The target was an Immunity 53 family protein from Xanthocytophaga, or possibly one domain of it. Its binding site lay mostly across a set of strands and their adjoining loops, where aromatic and aliphatic side chains sat among many acidic ones.

Target sequence: MNVLKWLEDWYANECNGDWEHGFGIKIETLDNPVWNVTIDLEETALEDVVIPYQYFEKQEGDFYGFKIENKQYNAFGDPSKLEFLLLNFQKIVEDTIRGPEM

The starting design was a helical minibinder of 80 residues that met the site mainly through its first helix.

Starting binder sequence: MNREERERKKAERERKREINNLFIQALILLRRLERRGSGNESIARIVRELYHILMSAESSGNKEKFEALVEIAKALLEAV

The two are predicted to dock like this:
Amino acid sequence: MNVLKWLEDWYANECNGDWEHGFGIKIETLDNPVWNVTIDLEETALEDVVIPYQYFEKQEGDFYGFKIENKQYNAFGDPSKLEFLLLNFQKIVEDTIRGPEM
Amino acid sequence: MNREERERKKAERERKREINNLFIQALILLRRLERRGSGNESIARIVRELYHILMSAESSGNKEKFEALVEIAKALLEAV
């Protein structure tokens, strides 16, 4: 299943008549340039997950970083990284739901 | 949660997002400056000091420091 369809399903499952009025998903670009992905996690299965800043750079112009802090997924990457940033989120969600032993 | 509390939490999240956006912008500019200035001891020293300021600004949430870092890094990149 492609990650966009997976993200649609995840968002639809979090919508309960209340969550979507205060929380959501933002995908935007910043002037670096970078993709910047922000996903609210309060009242979701990931509410208690904390991941410190991680940054990876292969070379100039090939990089990404992310964290989960204060009940929010924050991720950024160079212009080629949008799909990867979403796949990274999907992996974290699936690891959290299944647990490490899976 | 009442309307006033919901609006206050939303405003706080938006401010934190602005700080995080500035942190990302400054970080990437400093990484670029470090890479392009490789082998230049004066640039390396400046970059180390700017990283210290970046981390201090992150922990304090000082928006003006982030904005200054971005402008300084941009100016230095034009000079290298």

All structures and outcomes here were predicted by computer, and none was measured at the bench. Each mutant was made from the best design so far, the incumbent, and compared with it. Substitutions always refer to the binder.

The first mutant, Leu29Val/Arg31Ala, changed two residues of the first helix. Leu29 had only grazed target Asn32, whereas Arg31 had rested on target Tyr55 and formed a salt bridge with target Glu57. The modelled interface deteriorated. Ala31 still touched the tyrosine, but Val29 made no stable contact. The lost salt bridge was a plausible cause, though the two substitutions could not be separated.

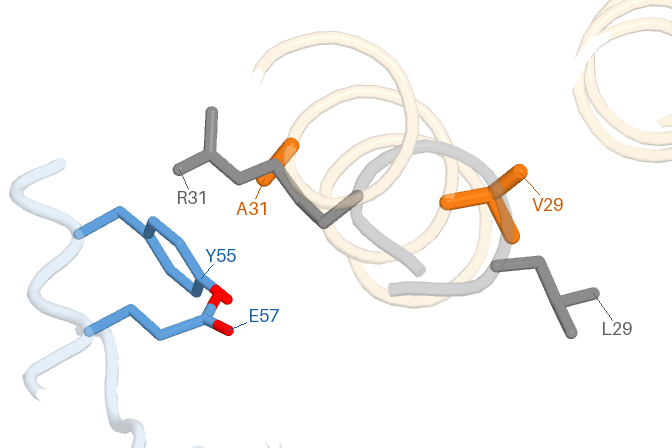
Arg31Ala and Leu29Val are shown with target Tyr55 and Glu57, with old side chains in gray, new ones in orange and target residues in blue. Each close-up shows one of several predicted models, with close polar atoms joined by dashes; the text goes by what most predictions agree on, which may be fewer bonds.

Glu58Ala shortened a loop residue that had brushed target Lys67. The prediction was essentially unchanged, and the starting design remained the incumbent. Ala58 had no lasting contact, which suggested that the glutamate had contributed little in this pose.

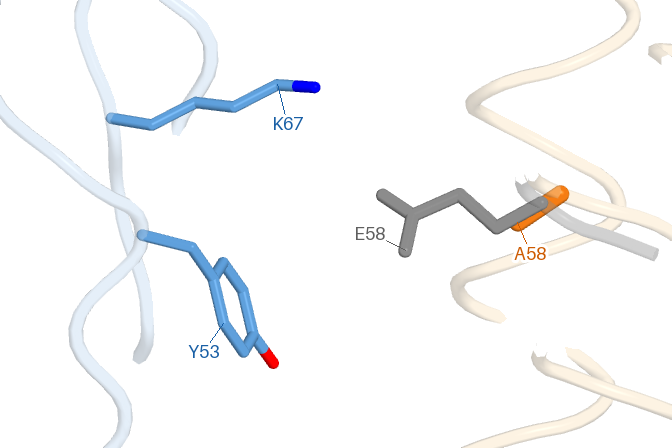
Glu58Ala is shown with target Tyr53 and Lys67.

In Gln25Ile/Ile28Leu, the old glutamine had lain against target Asn32 and made a backbone hydrogen bond to it, while the isoleucine had packed against target Asn32, Tyr55, Phe63 and Phe76. The pair was expected neither to help nor to hurt, and was not kept. Ile25 hardly reached the target, and Leu28 met target Asn32, Val34 and Phe63. One set of hydrophobic contacts had apparently stood in for another.

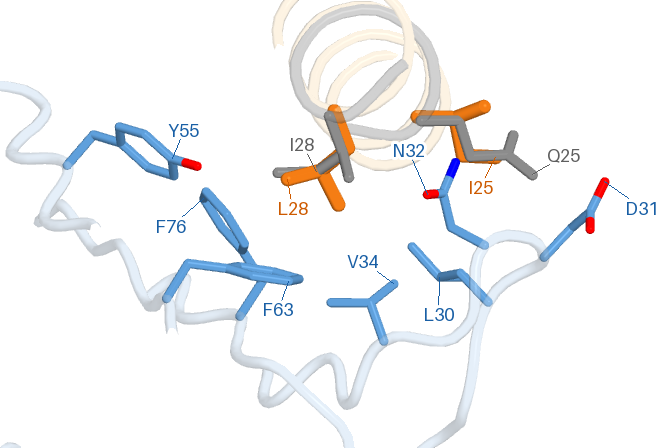
Ile28Leu and Gln25Ile are shown with target residues including Asn32, Val34, Tyr55, Phe63 and Phe76.

Arg36Ser replaced an arginine that had paired with target Glu60. This substitution was expected to hurt. Serine made no persistent contact, and the salt bridge from binder Arg31 to target Glu57 also disappeared. A short, neutral side chain probably could not hold this acidic edge of the site.

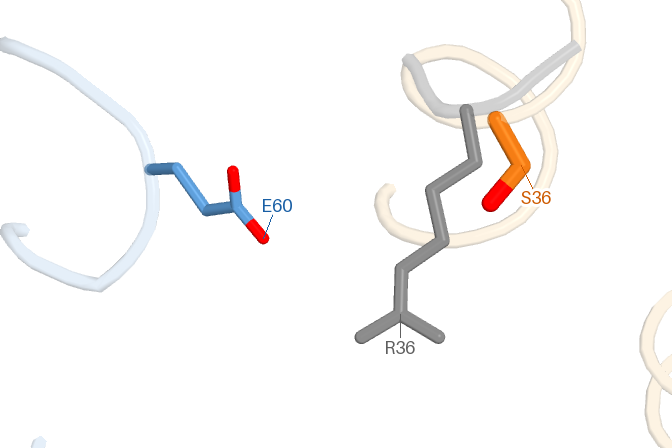
Arg36Ser is shown with target Glu60.

Arg36Tyr put an aromatic ring in place of the same partner of target Glu60. The modelled interface deteriorated here too. The tyrosine did hydrogen-bond to the glutamate, but binder Arg35 stopped packing against target Glu57 and Gln59. Reach alone seemed insufficient, pointing to a role for the positive charge.

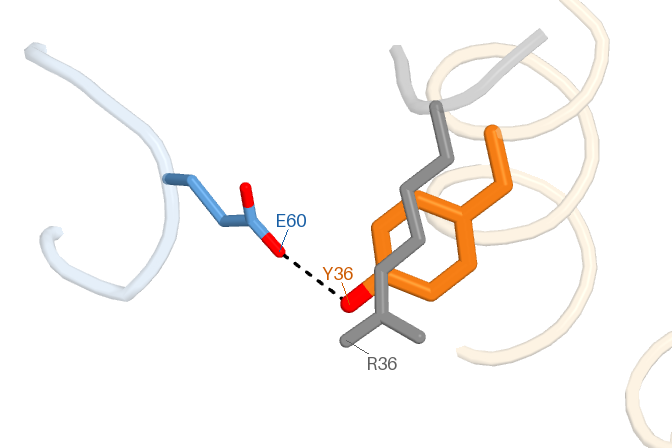
Arg36Tyr is shown with target Glu60.

Arg31Gln altered, by itself, the residue that had touched target Tyr55 and Glu57. The result was a poorer modelled interface. Glutamine kept the packing on the tyrosine but lost the salt bridge, and binder Gln25 let go of target Asn32. As with alanine, touching the ring apparently did not make up for the missing ion pair.

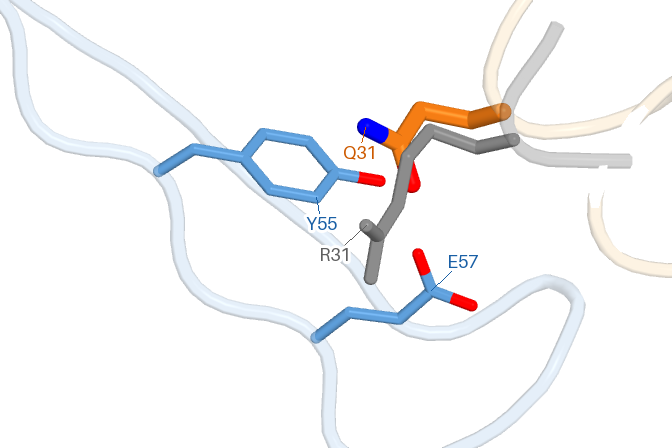
Arg31Gln is shown with target Tyr55 and Glu57.

Ile28Met placed a more flexible side chain where isoleucine had met target Asn32, Tyr55, Phe63 and Phe76. The modelled interface held about level, so the incumbent stayed. Methionine touched all four residues, suggesting that this aromatic patch tolerated more than one hydrophobic shape.

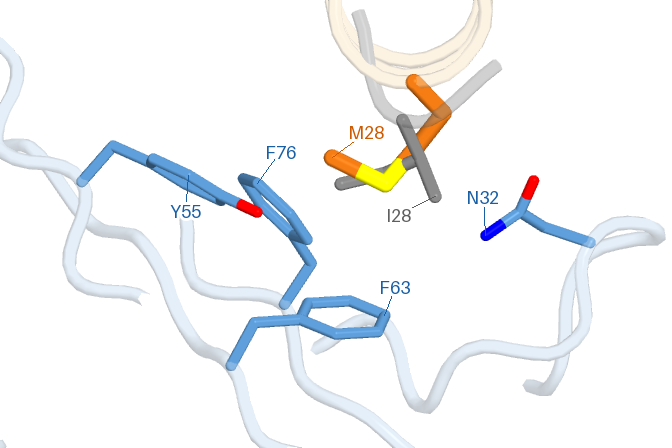
Ile28Met is shown with target Asn32, Tyr55, Phe63 and Phe76.

Ile28Gln introduced an amide at the position that had contacted those same four target residues. It was expected to hurt. Glutamine retained three of the contacts and lost the one with target Tyr55. Because glutamine and methionine are similar in size, polarity was the likelier explanation: an amide is costly to shield from water among aromatic rings.

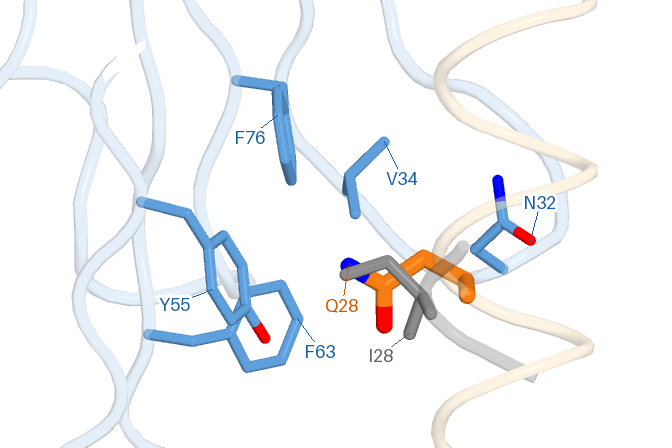
Ile28Gln is shown with target Asn32, Val34, Tyr55, Phe63 and Phe76.

Ile24Lys/Arg32Gln changed an isoleucine that had packed against target Leu30 and Phe76, along with an arginine in only glancing contact with target Asn32 and Glu60. The modelled interface deteriorated sharply. No reliable binding pose emerged, so new contacts could not be assigned. Forcing a long, charged side chain onto a hydrophobic patch may have been responsible, but Arg32Gln could not be ruled out.

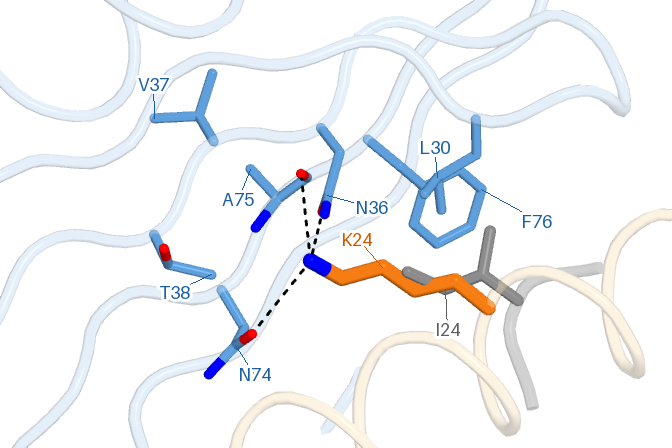
Ile24Lys is shown with target residues including Leu30, Asn36, Asn74 and Phe76.

Arg13Lys/Asn20Ser involved two hydrogen-bonding residues. Arg13 had bonded to the backbone of target Gly22 and leaned on target Phe23, and Asn20 had bonded to target Asn74. The prediction scarcely moved, and the pair was not adopted. Lys13 stayed on the phenylalanine and formed salt bridges with target Asp40 and Glu42, while Ser20 only skimmed the asparagine. Gains and losses may have cancelled.

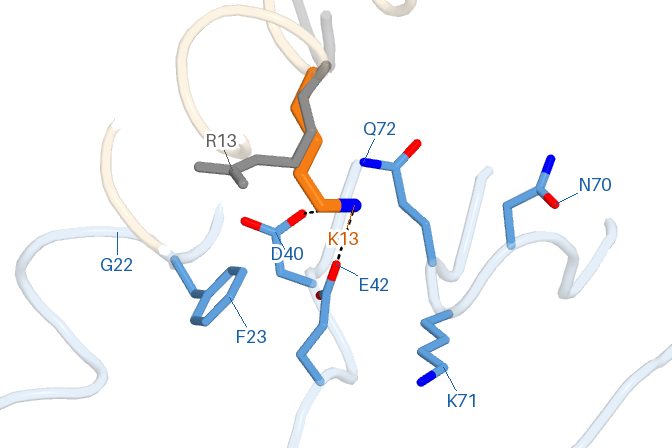
Arg13Lys is shown with target residues including Gly22, Phe23, Asp40 and Glu42.

Asn21Lys replaced a residue that had hydrogen-bonded to target Glu28 and Asn36 and packed against target Leu30. The modelled interface improved, and this mutant became the incumbent. Lysine formed a salt bridge with the glutamate while still touching the leucine, and binder Gln25 gained a hydrogen bond to target Asp31. A hydrocarbon stem ending in a positive charge probably suited these adjacent nonpolar and acidic partners.

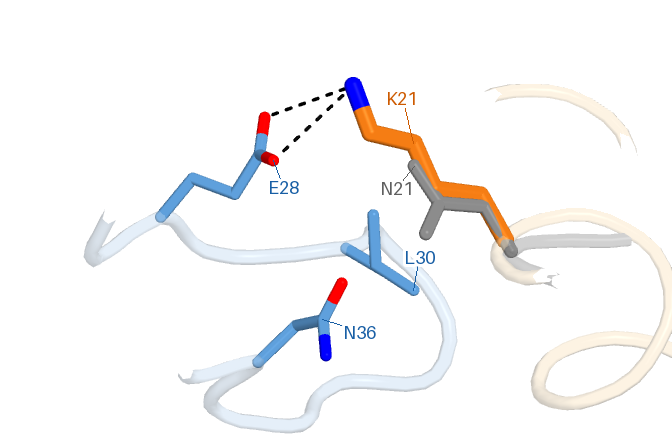
Asn21Lys is shown with target Glu28, Leu30 and Asn36.

Arg35Tyr exchanged a side chain that had lain along target Glu57, Gln59 and Glu60, with a salt bridge to the first. It was expected to help and was carried forward. Tyrosine kept all three packing contacts and hydrogen-bonded to target Glu57 and the backbone of target Glu60. A rigid ring with a polar tip seemingly fitted here well enough to outweigh the lost charge.

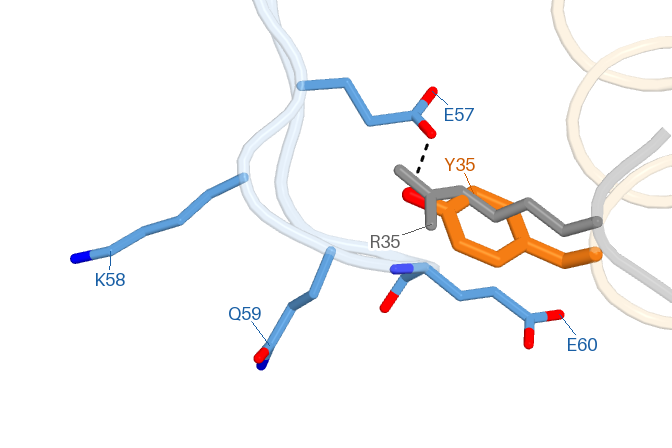
Arg35Tyr is shown with target Glu57, Lys58, Gln59 and Glu60.

Lys9Phe altered a residue that had no consistent contact with the target. The modelled interface deteriorated. Phenylalanine found no partner either, and binder Tyr35, far along the helix, lost its contacts with target Glu57. The local contacts did not explain this result, although the substitution did remove a positive charge near target Glu42.

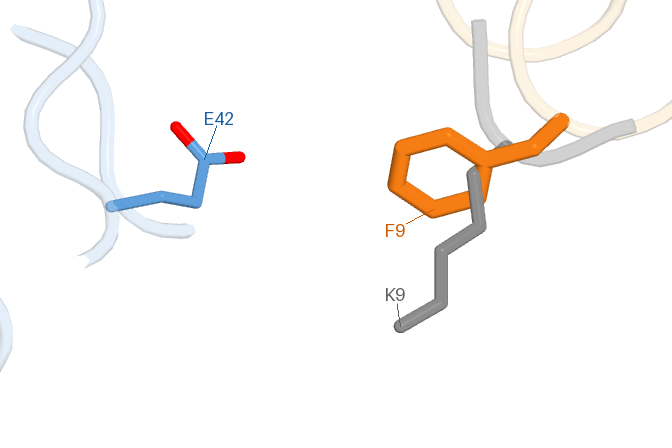
Lys9Phe is shown with target Glu42.

Lys16Gln/Arg36Asn neutralized a lysine that had grazed target Asn70 and the arginine paired with target Glu60. Together they were expected to hurt. Gln16 made no stable contact, and Asn36 hardly reached the glutamate. The outcome agreed with the earlier replacements of Arg36, though the share due to Lys16Gln was unknown.

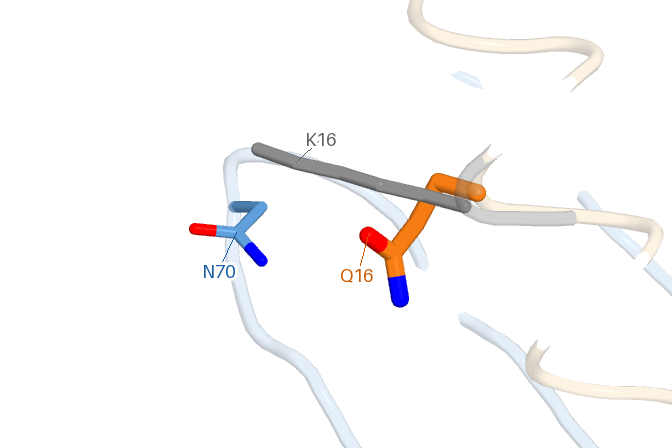
Lys16Gln is shown with target Asn70.

In Leu27His/Ala68Arg, the leucine had packed against target Tyr53 and Tyr55, while the alanine, on the third helix, had no regular target contact. The modelled interface improved, and both substitutions entered the incumbent. His27 kept both tyrosine contacts and added a hydrogen bond to target Tyr53, which binder Met55 now touched as well. Arg68 found no steady partner. A polar ring that could both pack and bond was the more evident explanation, but it was not tested alone.

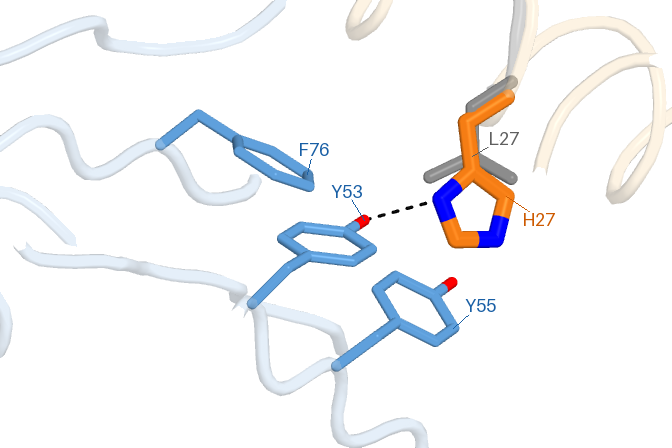
Leu27His is shown with target Tyr53, Tyr55 and Phe76.

Lys16Tyr/Ile24Thr changed a lysine that by then rested on target Asn70, and the isoleucine that contacted target Leu30 and Phe76. This pair was expected to help, giving a new incumbent. Tyr16 packed against target Asn70 and Gln72 and hydrogen-bonded to both the side chain and backbone of target Glu69. Thr24, small and branched like isoleucine, retained only the contact with target Phe76. The tyrosine's wider footprint may have driven the gain, with threonine merely tolerated, but neither was isolated.

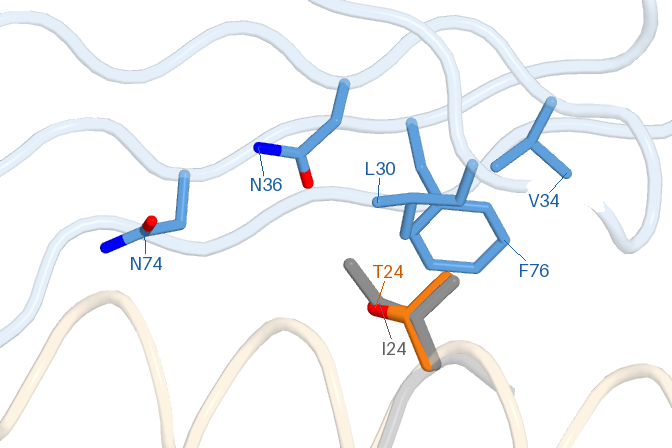
Ile24Thr is shown with target Leu30, Val34, Asn36, Asn74 and Phe76.

Lys9Arg/Glu58Asp preserved both charges. In the incumbent, Lys9 had formed a salt bridge with target Glu42, and Glu58 had touched target Tyr53 and paired with target Lys67 while lying close to the like charge of target Glu69. The modelled interface was much the same, and the mutant was set aside. Arg9 only brushed its partner, and Asp58 had no stable contact. These peripheral ion pairs perhaps counted for little, or relief from repulsion offset their loss.

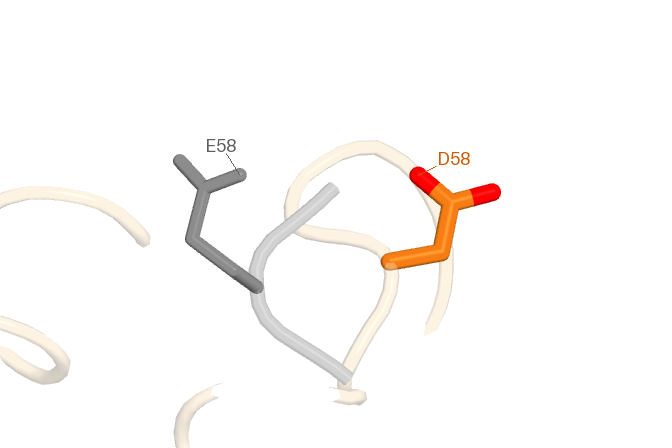
Glu58Asp is shown with the old binder laid onto the new pose, and no target residue lies close enough to be drawn.

Arg31Ile put a branched hydrophobic residue in place of the arginine that had spanned target Tyr55 and Glu57. The modelled interface deteriorated severely. Isoleucine still touched the tyrosine, but binder His27 and Ile28 both lost contact with that ring. Binder Arg32 took over the salt bridge to target Glu57, evidently without compensating. Together with the alanine and glutamine results, this suggested that a long cation at position 31 helped seat the helix.

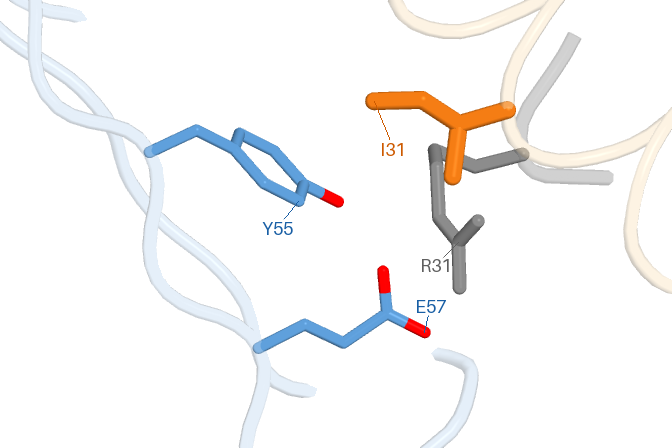
Arg31Ile is shown with target Tyr55 and Glu57.

The best design overall therefore carried Lys16Tyr/Asn21Lys/Ile24Thr/Leu27His/Arg35Tyr/Ala68Arg. Its modelled interface was far better than that of the starting design and was predicted with confidence.

Final binder sequence: MNREERERKKAERERYREINKLFTQAHILLRRLEYRGSGNESIARIVRELYHILMSAESSGNKEKFERLVEIAKALLEAV

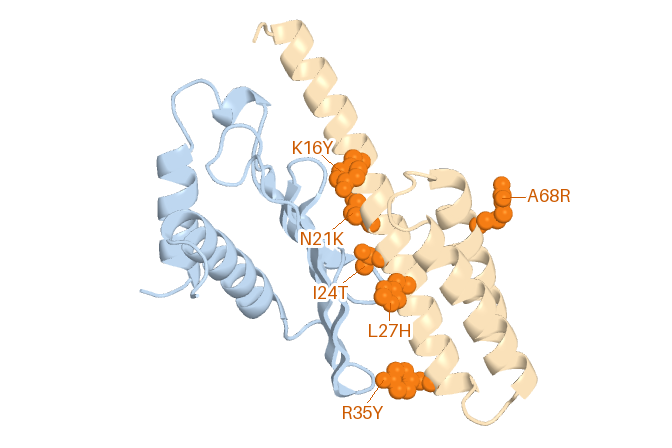
The final complex is shown with the target in pale blue, the binder in pale orange and the side chains that differ from the start as orange spheres.

For this target, the predictions favored a helix with a hydrophobic center and positively charged or hydrogen-bonding side chains around it. Binder position 28 called for a nonpolar residue, such as isoleucine or methionine, against target Tyr55, Phe63 and Phe76. Position 24 accepted isoleucine or threonine beside target Phe76. Arginine was preferred at position 31, opposite target Glu57, and lysine at position 21, opposite target Glu28. Arginine also fared best at position 36, although its salt bridge to target Glu60 was absent from the final model.

Polar rings were favored where they could pack and hydrogen-bond together: binder Tyr35 against target Glu57 and Glu60 and, on the less direct evidence of paired substitutions, binder His27 against target Tyr53 and binder Tyr16 against target Glu69. The predictions argued against neutral residues at binder positions 31 and 36, glutamine at 28, phenylalanine at 9 and, with less certainty about the cause, lysine at 24.